The target is a conserved domain protein from Parvimonas.

Target sequence: MKDYLFIYKNEEKIEYGKVINSKLNSYFVKVFSDFEIGDIYRVRVVKKVDSLQCFFVELKNGKNGFLDFKDTIGEVKVGDVIFVEIYKINAGEKAPNVSMNFSVSSMFSVISYKNREDILISKN

Starting nanobody, numbered sequentially rather than by an antibody scheme: QVQLVESGGGLVQAGGSLRLSCAASGFTFSDDIVHWYRQAPGKEREWVAAIDESGSSTHYADSVKGRFTISRDNAKNTVYLQMNSLKPEDTAVYYCNVFKLRGYNYGVRYWGQGTQVTVSA

All structures and binding outcomes here are predictions from modeled complexes, not measurements.

## Design 1: I33S and Y106L

In the starting binder, the first reference, I33 in CDR1 lay against target K47 and V78, while Y106 in CDR3 touched target E93. With I33S and Y106L, computed binding went down. L106 still reached E93, but the small serine kept only K47. Losing nonpolar contact with V78 may have contributed, although either mutation could have been responsible.

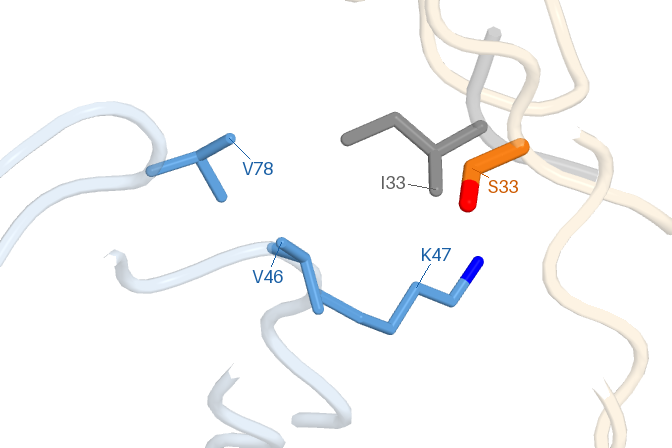
I33S near target V46, K47 and V78, with the old side chain gray, the new one orange and target residues blue. Throughout, dashed lines are the polar contacts of just the one model drawn; only those that persist from model to model count as bonds in the text.

## Design 2: H59Y and R109K

Binder H59 in CDR2 rested on target V78. R109 in CDR3 lay along target E58 and G62 and hydrogen-bonded to N64 and the backbone of K63. H59Y with R109K sent computed binding sharply down, and no reliable pose emerged. Lysine keeps arginine's charge but lacks its flat, hydrogen-bonding guanidinium group, which may have mattered, as may the bulkier ring at 59.

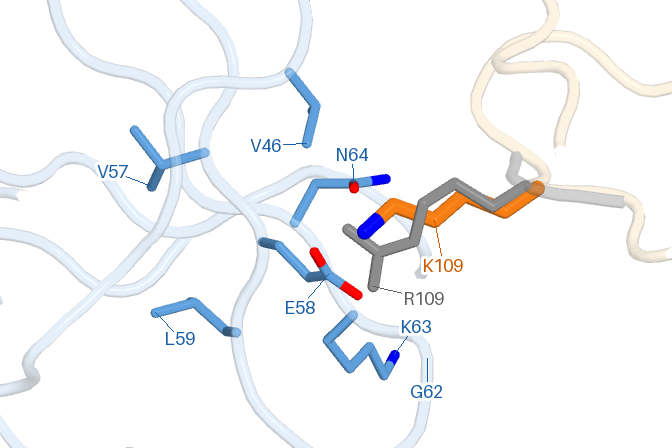
R109K, overlaid on the reference pose, near target E58, G62, K63 and N64.

## Design 3: F99N and L101P

These mutations replaced two hydrophobic CDR3 residues: F99, which touched target V46, K47 and F56, and L101, which touched V49 and F56. Computed binding fell steeply, leaving the binder's placement uncertain. Asparagine is a poor partner for a nonpolar patch, and proline restricts the backbone, so either could have unsettled the loop.

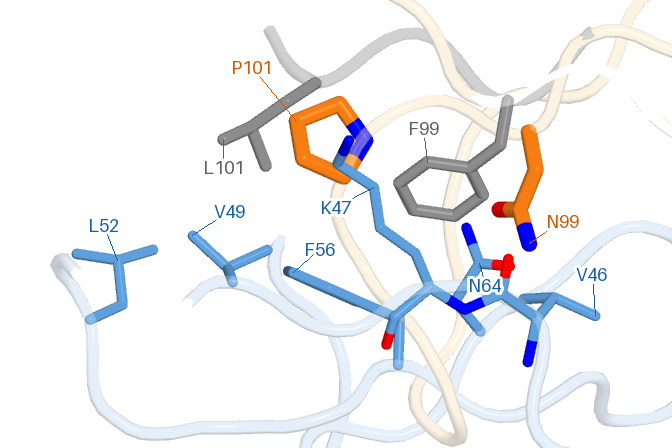
F99N and L101P, overlaid on the reference pose, near target V46, K47, V49 and F56.

## Design 4: L101I and Y104W

L101I altered the leucine beside target V49 and F56, and Y104W enlarged the CDR3 ring that met target L52 and F66. Computed binding went down, and the complex could not be modeled with confidence. Both mutations preserved hydrophobic character, so shape may have been the problem: isoleucine branches nearer the backbone, and tryptophan needs more room.

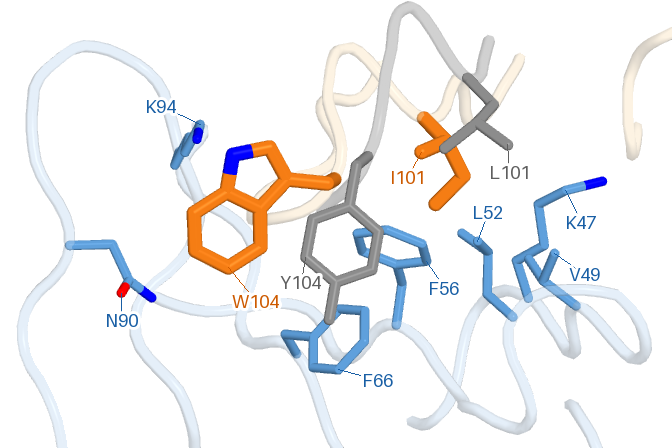
L101I and Y104W, overlaid on the reference pose, near target V49, L52, F56 and F66.

## Design 5: H35R and H59K

Binder H35 in CDR1 leaned on target V46 and hydrogen-bonded to its backbone, while H59 touched target V78. Exchanging them for arginine and lysine brought a large drop in computed binding, with no dependable pose. Long, positive side chains were plausibly ill suited to these valines, particularly with the target's positive K47 nearby.

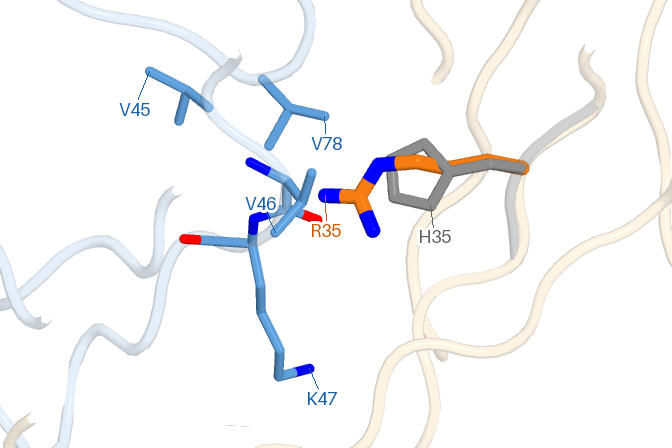
H35R, overlaid on the reference pose, near target V45, V46, K47 and V78.

## Design 6: N105M and R109F

In CDR3, N105 touched target F66 and K94 and formed a backbone-to-backbone hydrogen bond with A95. R109 held its contacts with target E58, G62, K63 and N64. Under N105M and R109F, computed binding went up, and this design became the reference.

M105 preserved the asparagine's contacts, including the backbone bond, which needs no polar side chain. F109 gave up arginine's hydrogen bonds but lay against V46, E58, G62 and N64, while binder L101 slipped off target V49. Better nonpolar packing on F66 and V46 probably outweighed the losses, though the credit cannot be divided between the mutations.

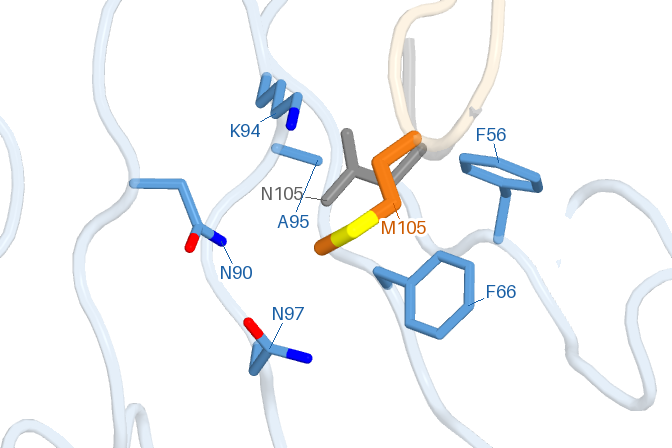
N105M near target F66, K94 and A95.

## Design 7: I33Y and Y106I

Binder I33 sat against target K47 and V78, and Y106 against target E93. Combining I33Y with Y106I raised computed binding, so both were carried into a new reference.

Y33 kept the isoleucine's partners, I106 reached K94 as well as E93, and binder D31 gained a backbone hydrogen bond to target K47. Lysine has a long hydrocarbon stem beneath its charge, and packing against those stems may explain the gain.

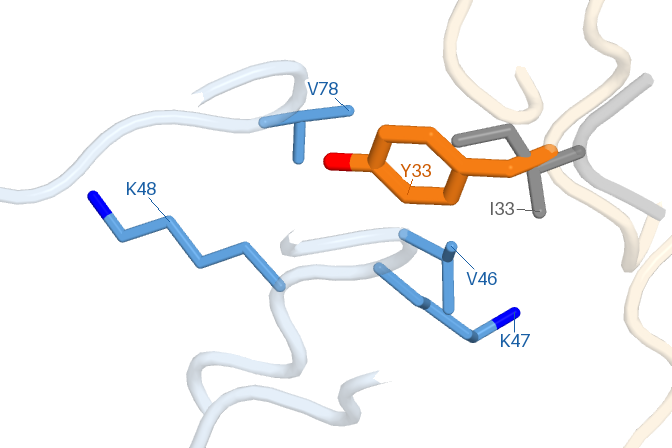
I33Y near target K47 and V78.

## Design 8: Y33D and E53D

The reference's Y33 covered target K47 and V78, and its E53, in CDR2, formed a salt bridge with that same lysine. With aspartate at both positions, computed binding declined. D33 made its own salt bridge to K47 but left V78, the shorter D53 had no stable partner, and binder D31 lost its backbone bond. The new ion pair apparently did not repay these combined losses.

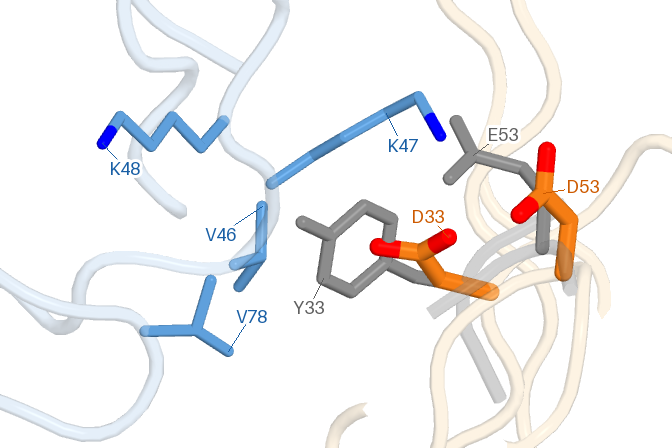
Y33D and E53D near target K47 and V78.

## Design 9: D31P and E53D

Both original residues engaged target K47, D31 in CDR1 through a backbone hydrogen bond and E53 through its salt bridge. After D31P and E53D, computed binding was essentially unchanged, and the reference stayed.

P31 only grazed K47, D53 again lacked a lasting contact, and binder L101 lost a contact it had acquired with that lysine. However, binder D32 now formed a salt bridge with K47, suggesting that one nearby acid could stand in for another.

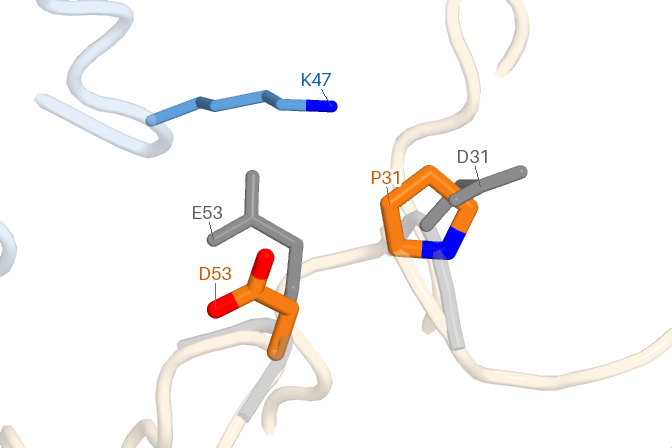
D31P and E53D near target K47.

## Design 10: Y33M and F109L

Here two aromatic residues became aliphatic: Y33, on target K47 and V78, and F109, on target V46, E58, G62 and N64. Computed binding went down markedly. M33 retained both partners, but L109 reached only E58 and G62, and binder D31 and L101 both let go of K47. Leucine seemed too small to span the ring's site, although Y33M may have shared the blame.

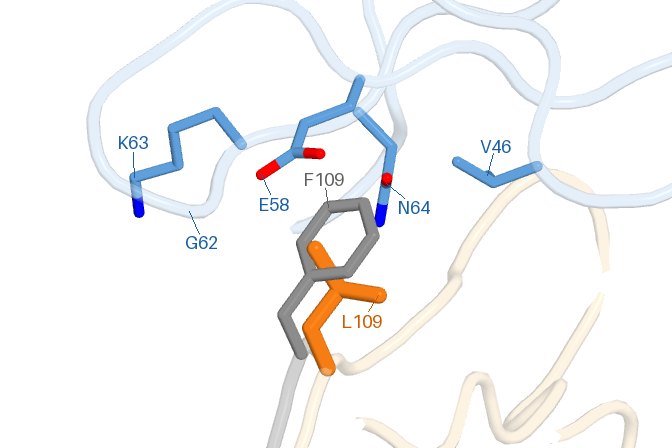
F109L near target V46, E58, G62 and N64.

## Design 11: Y33H and F109R

Y33H put a smaller ring where tyrosine met target K47 and V78, and F109R restored arginine where phenylalanine stretched from target V46 to N64. The result was a steep fall in computed binding.

R109 formed a salt bridge with E58 and hydrogen bonds to N64 and the backbones of G62 and K63, yet missed V46. H33 lost V78, and binder L101 lost K47. Polar groups must shed water to pair up, which may be why these bonds did not compensate for the missing packing.

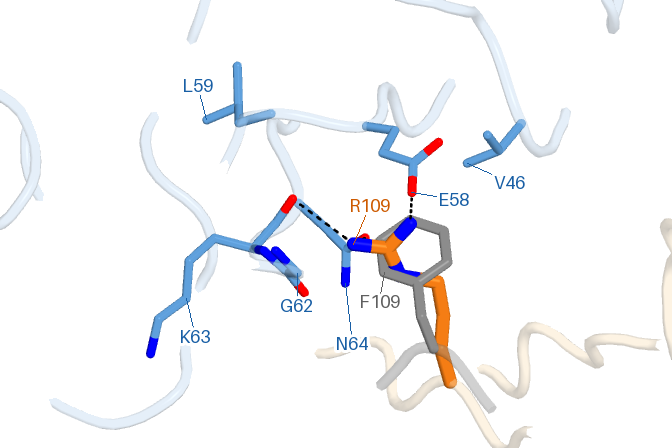
F109R near target V46, E58, G62, K63 and N64.

## Design 12: Y33D and V34T

Y33D again removed the ring from target K47 and V78, this time alongside V34T, at a CDR1 position with no regular target contact. Computed binding rose, making this the reference.

D33 both lay against K47 and formed a salt bridge with it. Binder H59 gained target K77, D31 lost its backbone bond, and T34 stayed clear of the target. Unlike design 8, this one kept E53, so aspartate at 33 may have helped by joining that glutamate instead of replacing it. An indirect effect of V34T was also possible.

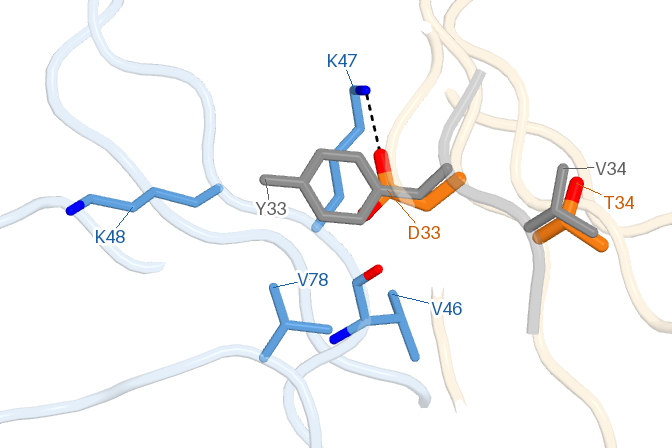
Y33D and V34T near target V46, K47 and V78.

## Design 13: M105E and I106R

Binder M105 lay on target F66 and K94, with its backbone bonded to A95, and I106 touched target E93 and K94. M105E and I106R drove computed binding far down, and no trustworthy pose was found. Although the new charges looked complementary to K94 and E93, they probably made poor substitutes for nonpolar packing, especially beside F66.

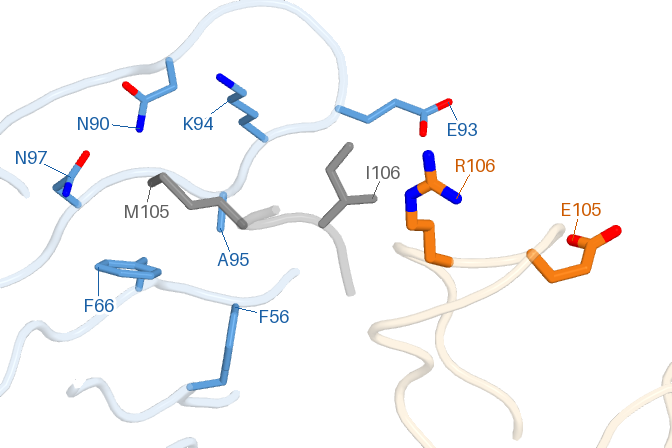
M105E and I106R, overlaid on the reference pose, near target F66, E93 and K94.

## Design 14: L101P and F109N

In the reference, L101 touched target K47 and F56, while F109 spanned target V46, E58, G62, K63 and N64. With proline and asparagine in their places, computed binding dropped heavily and the pose became uncertain. As in design 3, proline may have distorted CDR3, and a small amide was unlikely to cover the surface that phenylalanine had.

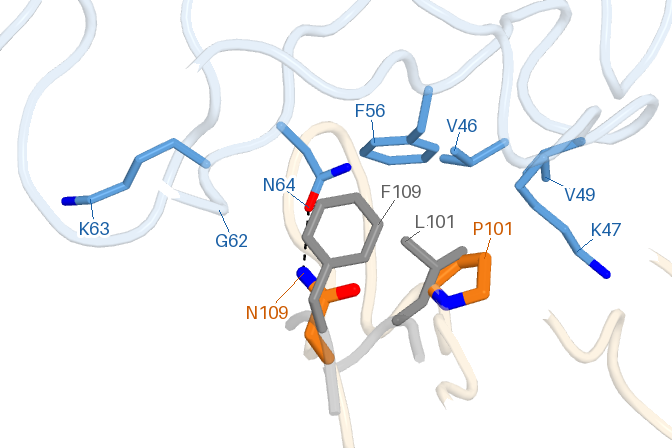
L101P and F109N near target V46, K47, F56 and N64.

## Design 15: M105V and G107L

M105V shortened the side chain on target F66 and K94, and G107L added one to a CDR3 glycine whose backbone hydrogen-bonded to target N64. Computed binding went down substantially, with no convincing placement of the binder. Leucine may have crowded the site or prevented a backbone shape that glycine allows, and valine's branching may have fitted poorly.

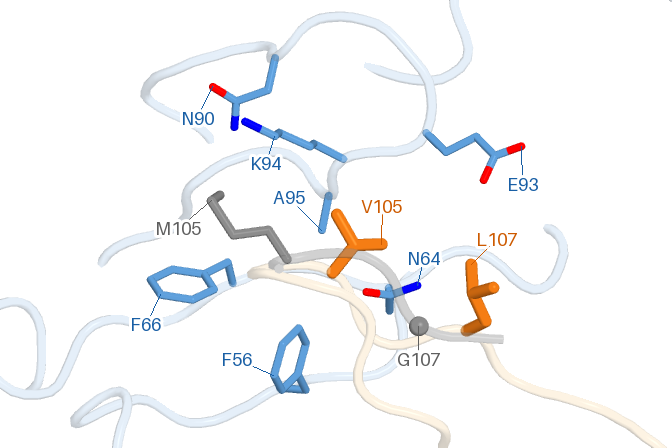
M105V and G107L, overlaid on the reference pose, near target N64, F66 and K94.

## What the predictions favor

Design 12 was the best overall, carrying I33D, V34T, N105M, Y106I and R109F relative to the start. Its computed binding was far higher, and its interface was modeled with confidence.

Final sequence: QVQLVESGGGLVQAGGSLRLSCAASGFTFSDDDTHWYRQAPGKEREWVAAIDESGSSTHYADSVKGRFTISRDNAKNTVYLQMNSLKPEDTAVYYCNVFKLRGYMIGVFYWGQGTQVTVSA

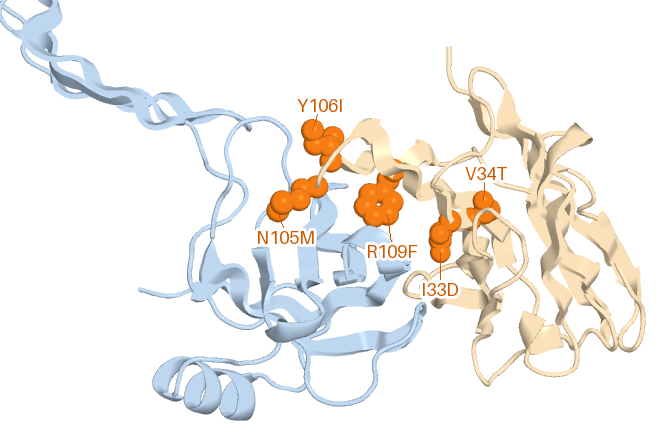
The whole final complex, with the target pale blue, the binder pale orange and side chains that differ from the start as orange spheres.

The predictions favor a largely hydrophobic CDR3. Binder F99 and L101 covered the target around K47 and F56, Y104 met L52, M105 lay on F66 and K94, and I106 met E93 and K94. At 109, an aromatic ring reaching target V46 was preferred. Backbone hydrogen bonds from binder 105 and 107 to target A95 and N64 persisted, as did H35's bond to V46 and H59's contact with V78.

Charge looked most useful around target K47, which paired with binder D33 and E53. The framework added W47 against target R44 and G79 and a salt bridge from R45 to target E58, though neither position was varied.

The predictions argue against proline at 101, bulk at 107, charges at 105 and 106, long positive residues at 35 and 59, and smaller or polar replacements for F99 and F109. Because every design changed two positions, these preferences rest on pairs of mutations and remain inferences for any single residue.